Side-chain changes in a minibinder against a pentapeptide repeat protein

The target is a pentapeptide repeat-containing protein from Sphingobacterium, possibly a single domain of it.

Target sequence: MTTEYYEGEKLTSIDFKKNLFEQAEYDNCRFENCDFSASKLNNSIFTDCIFVDCNFSLAELSGTTFQQAIFRDCKLLGLQFQQCNTFGLSFMFENCNIDHASFYQLKIKKTTFKDCQMREVDFSESDLTGSSFYNCDLNQSIFDQTNLEQVDFRNAINITLSPNKNRLRKAKFSLLTLPGLLMEYDIKIES

Starting minibinder sequence: MERPLEGFRRYGEFLRRQADDGELDDLQFERALRVHIDWLDERFGLDLRDDEEFRRRTREIFDDR

The predicted pose of the binder on its target:
Amino acid sequence: MTTEYYEGEKLTSIDFKKNLFEQAEYDNCRFENCDFSASKLNNSIFTDCIFVDCNFSLAELSGTTFQQAIFRDCKLLGLQFQQCNTFGLSFMFENCNIDHASFYQLKIKKTTFKDCQMREVDFSESDLTGSSFYNCDLNQSIFDQTNLEQVDFRNAINITLSPNKNRLRKAKFSLLTLPGLLMEYDIKIES
Amino acid sequence: MERPLEGFRRYGEFLRRQADDGELDDLQFERALRVHIDWLDERFGLDLRDDEEFRRRTREIFDDR
């Protein structure tokens, strides 16, 4: 039952592929330029942590807790966020590469994605109510049976989704992003 | 069950590409798939490793060189 606890630490330029990541409780810690790729984060707790310039590609997240986590300039390829502990799950992403990740069935209301590459991300059956995708490339990302109420897609890039398969009440689209609702009909949209 | 299976196949294809590009070795590839299968089993009360239909429909992922 004993888990180490770290508060207010700044961890810089650590390669956790070579230095086994210590599964612990991290509170208000900052990780800069750290390599978590293929690391086992299992059951670690990150509260109020900030990750900057970190690589999480293929990290194992089983039971990992993220509460108010901030990811900036991170590589998050293929992360299976649905494997996280869902209690209090909250985060935001800025200028990250999240390609091929999954948020399947997660309740992540009011989540901010800003300036992210998010191709082929699985959002199926998630609750994104009130979330925003500002300047995010969503090419081939999947929204199926997703709660998208009040989601701001006005500045999304390459968004496509079926209106019949998602909840869209009060979602925001611009004239540039609105055509993404019509791609399934194979129509020609010309100017 | 079709949606979780489709998610697994998509993830498996992504992992195969990473392995083909040299970003994963064989042990890392197999572990990532097993971790995901374990998650599915726990989430949905399944035993997918012994499920003949699952194995048949995902054989292409596991036949990686």

All structures and effects described here are computed rather than measured, with each predicted complex judged at its binding interface.

In simulations of the complex, the F14I/L15I mutant is predicted to bind far less favorably than the parent sequence. The binder's F14 originally rests against target L77, G78 and H100, while its L15 grazes target L58. The mutant has no reliable placement, perhaps because it loses the ring and adds β-branched side chains to the first helix.

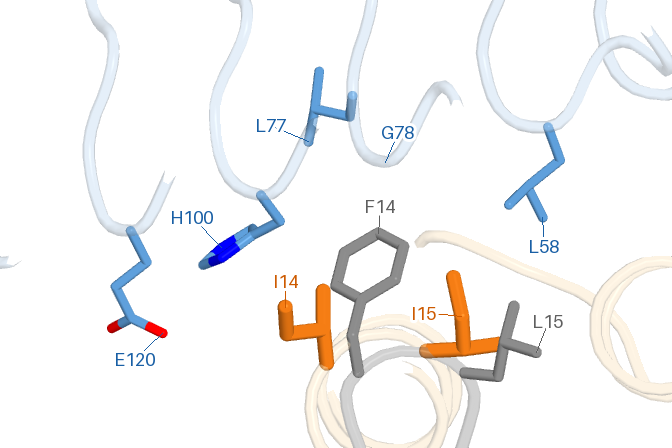
F14I/L15I near target L58, L77, G78 and H100, with old side chains in gray, new ones in orange and target residues in blue. Here and below, any dashes link polar atoms that lie close in one sampled model; the discussion ignores those that don't recur across predictions.

If V35E/D41E is applied, predicted binding goes down. On the binder's second helix, E35 makes hydrogen bonds that valine cannot, to target N42 and the backbone of S62, but it also approaches target E60. Repulsion between the carboxylates may outweigh the new bonds. Binder position 41 makes no lasting contact either way.

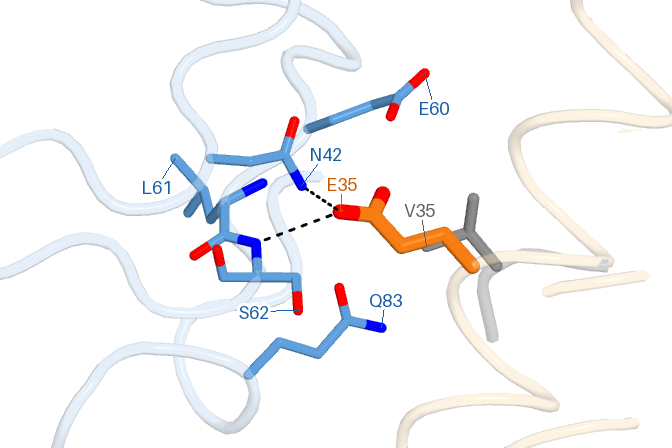
V35E beside target N42, E60 and S62.

F14R/R31D is flagged for a possible large loss of predicted affinity. The parent's R31 forms a salt bridge with target E60, which aspartate would be expected to repel, and F14R puts a charge where a ring was packed. The mutant cannot be placed with confidence, so both explanations are tentative.

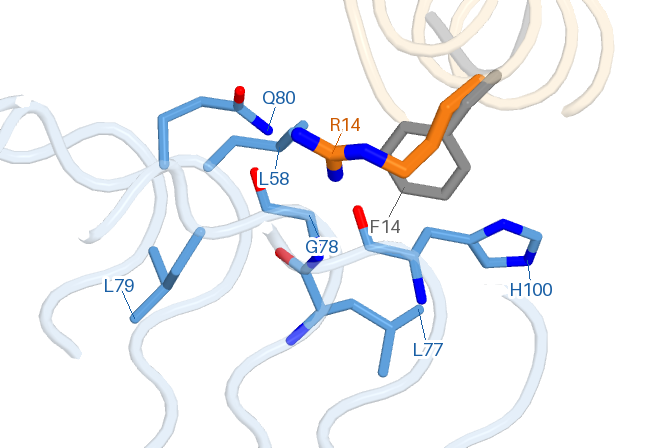
F14R overlaid on the parent's pose, near target L77, G78 and H100.

Computed binding strength for W39H/F44T seems far lower than for the parent sequence, and no dependable complex emerges. The parent's W39 lies against target Q82, Q83 and Y104 and hydrogen-bonds to the Q82 backbone, while its F44 brushes target Y104 and Q105. The smaller replacements probably cannot cover this surface.

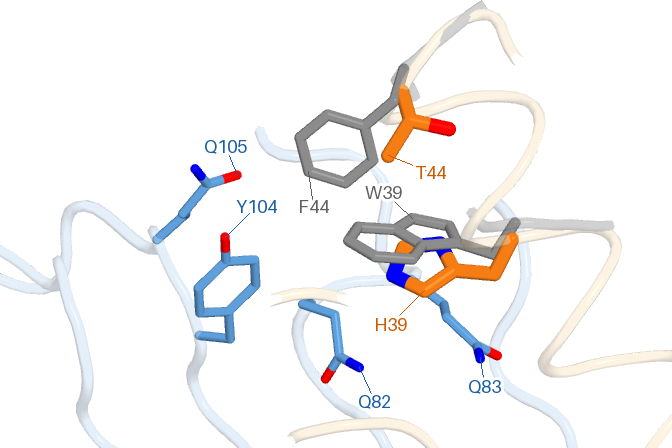
W39H/F44T overlaid on the parent's pose, with target Q82, Q83, Y104 and Q105.

With R3T/Y11S/F14N/R17H, the binder is predicted to bind far less avidly. The changes remove its R3, which pairs with target E125 and D144, its Y11, which meets target Q80, and its F14 ring. The mutant's position is uncertain, and no single change can be blamed.

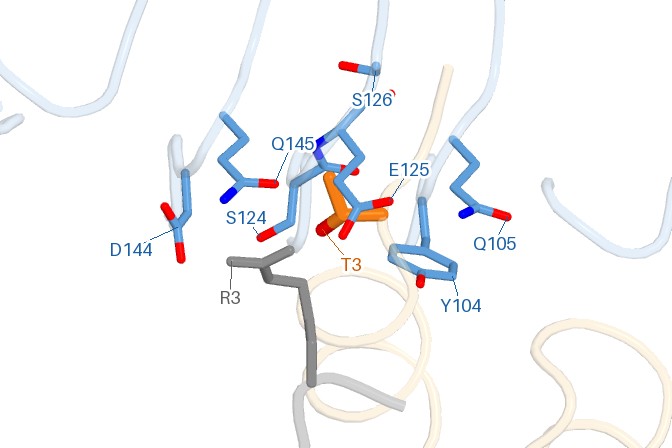
R3T overlaid on the parent's pose, near target Y104, E125 and D144.

In simulations, R3P/R10A/F14N/V35D is predicted to bind far less favorably than the parent sequence and finds no convincing orientation. Besides R3 and F14, the binder gives up R10, which leans on target I142. Aspartate at binder position 35 may also be repelled by target E60, as proposed for glutamate.

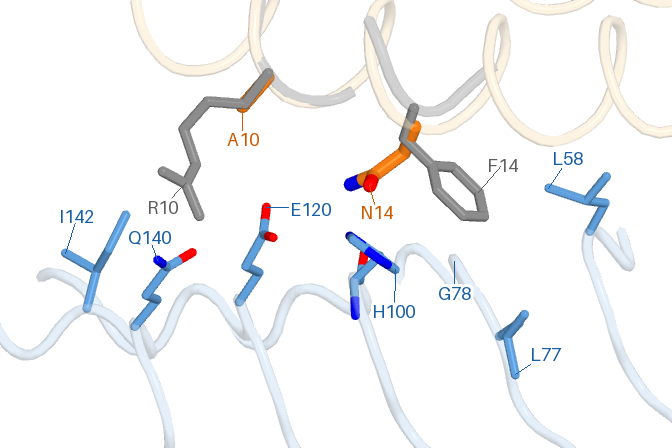
F14N and R10A overlaid on the parent's pose, near target L77, H100 and I142.

If R10F/Y11L is applied, modelled binding drops sharply. Target I142 might seem to suit phenylalanine, but acidic E120 and D122 lie nearby and may prefer arginine. Leucine also lacks the flat ring that the binder's Y11 presents to target Q80. Without a trustworthy complex, neither idea can be confirmed.

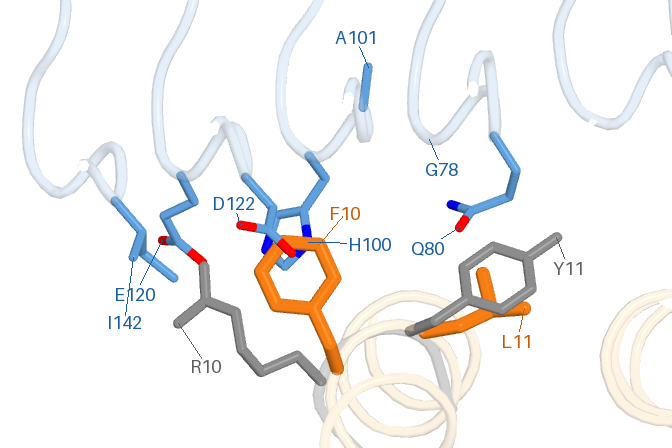
R10F/Y11L among target Q80, E120, D122 and I142.

The prediction flags R10H/R43H for a possible affinity loss. The binder's H43 preserves the hydrogen bond to target Q105, whereas its H10 only skims target E120 and I142. Looser packing on I142 is therefore the more visible candidate for the loss.

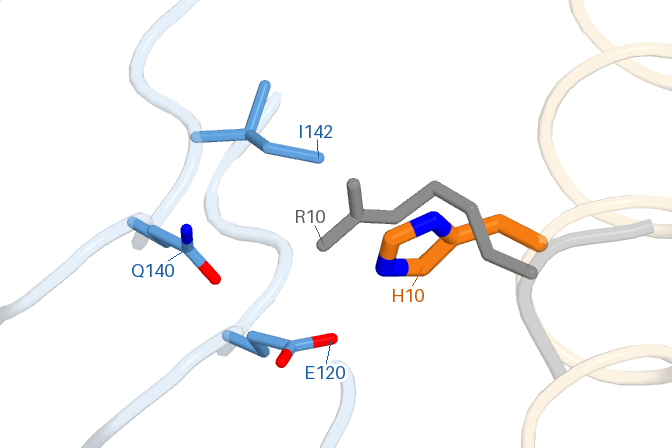
R10H near target E120, Q140 and I142.

Predicted binding strength for I37V/R43M seems lower than for the parent sequence. Methionine loses the hydrogen bond to target Q105 and makes no stable contact in its place. This is the likelier cause, although binder position 37, which stays off the target, could act through the fold.

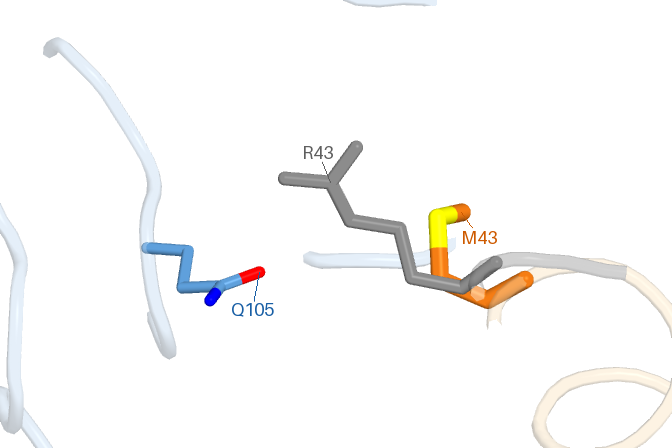
R43M beside target Q105.

With R10P/R43K, the binder may well bind far less avidly, according to a prediction that leaves its placement unresolved. Proline removes the arginine that meets target I142 and probably disturbs the first helix. Lysine retains the charge at binder position 43 but may not reach target Q105.

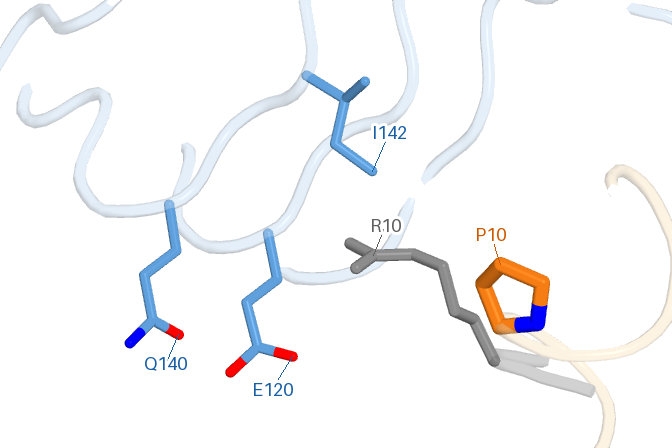
R10P near target E120, Q140 and I142.

In simulations, P4G/F44Y is predicted to bind more favorably than the parent sequence. Both original residues touch the target only lightly. The binder's G4 now forms a backbone hydrogen bond to target Y104, and its Y44, with an added hydroxyl, bonds to target Y104 and Q105. These gains appear to outweigh the lost packing of binder R3 on target Y104, and both changes are carried forward.

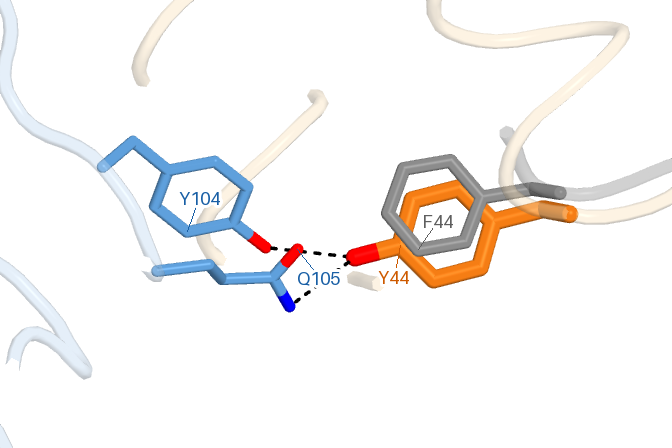
F44Y beside target Y104 and Q105.

If Q18L/T58N is applied to this new parent sequence, predicted binding goes up. Unlike the glutamine it replaces, the binder's L18 just reaches target L58, and its L15 now settles against the same residue, suggesting a better hydrophobic cluster. The binder's own position 58, in the third helix, remains without steady contact. Both changes are kept.

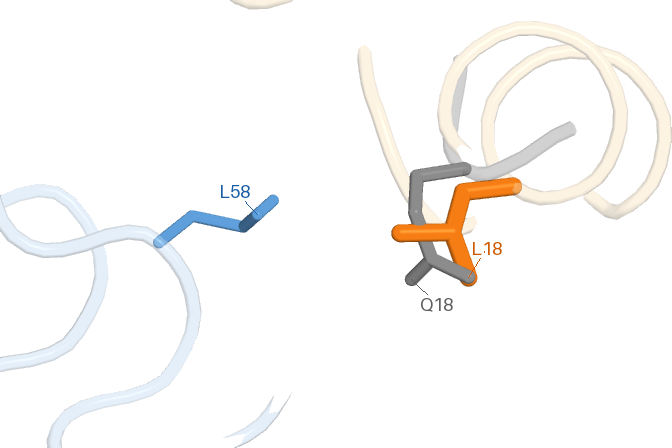
Q18L beside target L58.

R10Q/Q28L is flagged for a possible large fall in computed affinity. In the current parent, R10 forms a salt bridge with target D122 and packs against I142, whereas neutral glutamine keeps only a glancing contact with I142. The binder also loses the packing of its R3 on target D144 and the bond from its Y44 to target Q105. New packing of binder L28 on target A38 apparently cannot compensate.

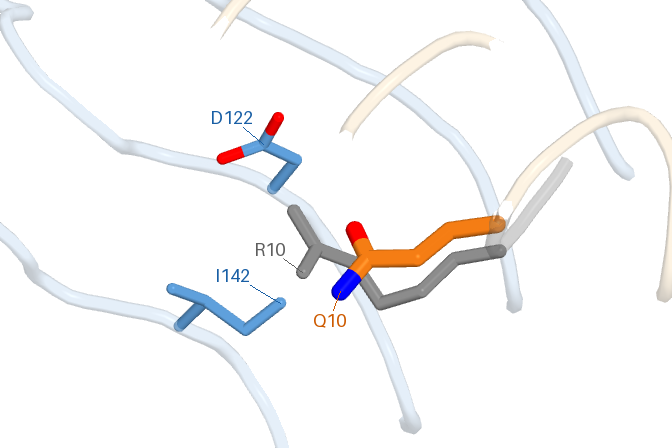
R10Q beside target D122 and I142.

Modelled binding strength for R10K/L24K/R31V/Y44N seems far lower than for the parent sequence, with no well-defined complex. Valine cannot replace the salt bridge to target E60, binder K24 would bring charge to target L58, and asparagine is probably too short to bridge target Y104 and Q105. Whether lysine alone would serve at binder position 10 remains unknown.

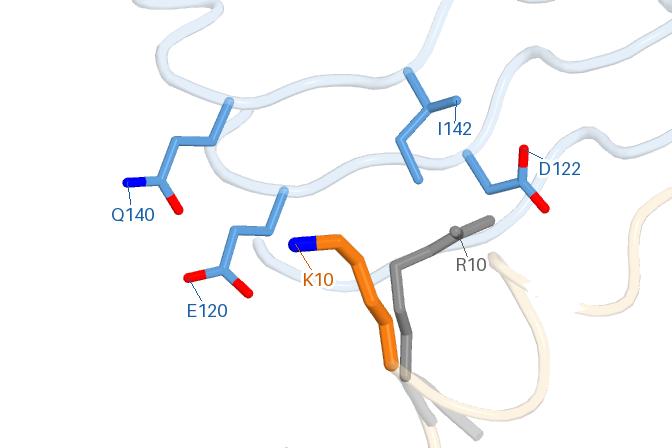
R10K near target E120, D122 and I142.

With R3N/L15F, the binder is expected to bind far less avidly. Its N3 packs against target Y104, S124 and E125, but offers E125 a hydrogen bond in place of a salt bridge and no longer contacts target D144 or Q145. Since its F15 still meets target L58, the loss of arginine's charge and reach is the more plausible cause.

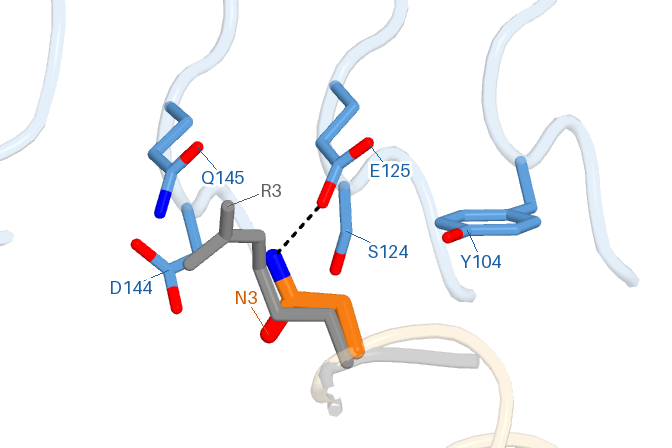
R3N among target Y104, S124, E125 and D144.

In simulations, Y11F/E13R/L27E/Q28T is predicted to bind more favorably than the parent sequence. Where the binder's Y11 rested on target Q80, F11 also reaches target L58 and G78, perhaps because a ring without a hydroxyl better suits that less polar patch. Binder positions 13 and 27 have no persistent target contact, and position 28 still only brushes target A38. The individual contributions are not separated, and all four changes are kept.

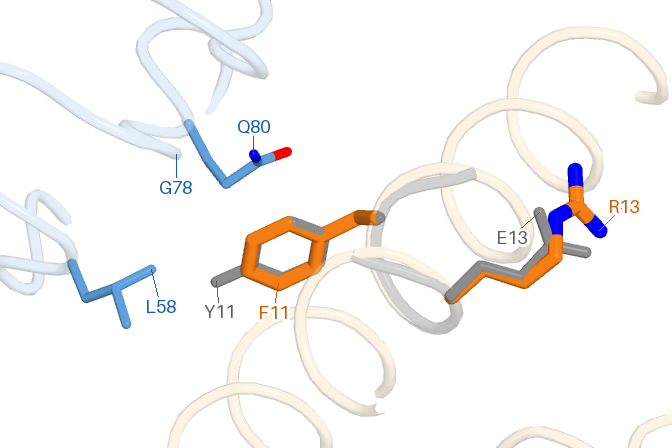
Y11F and E13R, with target L58, G78 and Q80.

If T28L/R31W/W39S/R43Y is applied, predicted binding falls steeply, and the binder has no credible placement. Its second helix loses the side chains that bond to target E60, Q82 and Q105, along with the broad packing of tryptophan. Added bulk at other positions probably cannot substitute for these specific interactions.

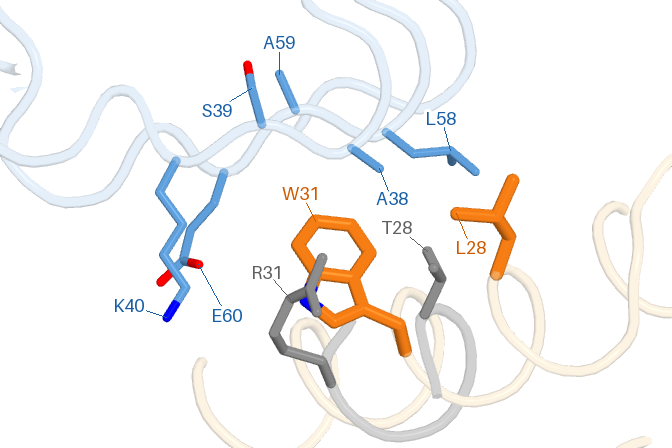
R31W and T28L near target A38, K40 and E60.

The best design overall carries P4G/Y11F/E13R/Q18L/L27E/Q28T/F44Y/T58N. It is predicted to bind far better than the starting minibinder, and its interface is modelled with confidence.

Final sequence: MERGLEGFRRFGRFLRRLADDGELDDETFERALRVHIDWLDERYGLDLRDDEEFRRRNREIFDDR

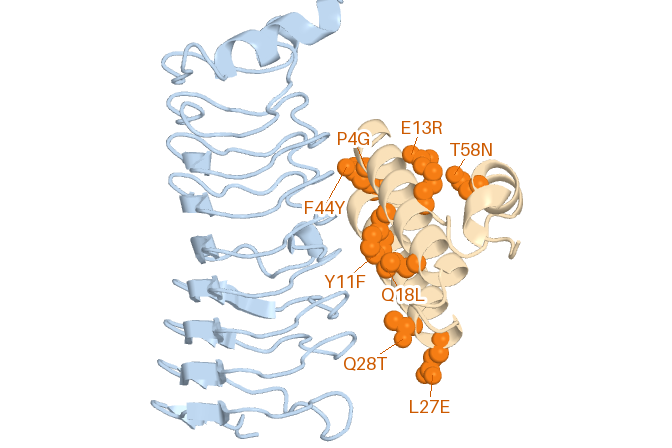
The final complex, with the target in pale blue, the binder in pale orange and side chains that differ from the start as orange spheres.

Because every mutant combines changes, the preferences at single positions are inferences. On the binder's first helix, the predictions favor long, positive side chains toward the target's acidic region: R3 for target E125 and D144, and R10 on target I142 near D122. They favor phenylalanine at binder positions 11 and 14, against target G78, Q80 and H100, and leucine at positions 15, 18 and 24, around target L58. Glycine at binder position 4 allows a backbone bond to target Y104.

On the second helix, the predictions favor R31 for target E60, H36 for a hydrogen bond to target Q80, the large ring of W39 across target Q82, Q83 and Y104, and the hydrogen-bonding ends of R43 and Y44 at target Q105 and Y104. They disfavor acidic residues at binder positions 31 and 35 near target E60, shorter or neutral replacements for the interface arginines, and loss of the aromatic side chains at positions 11, 14 and 39.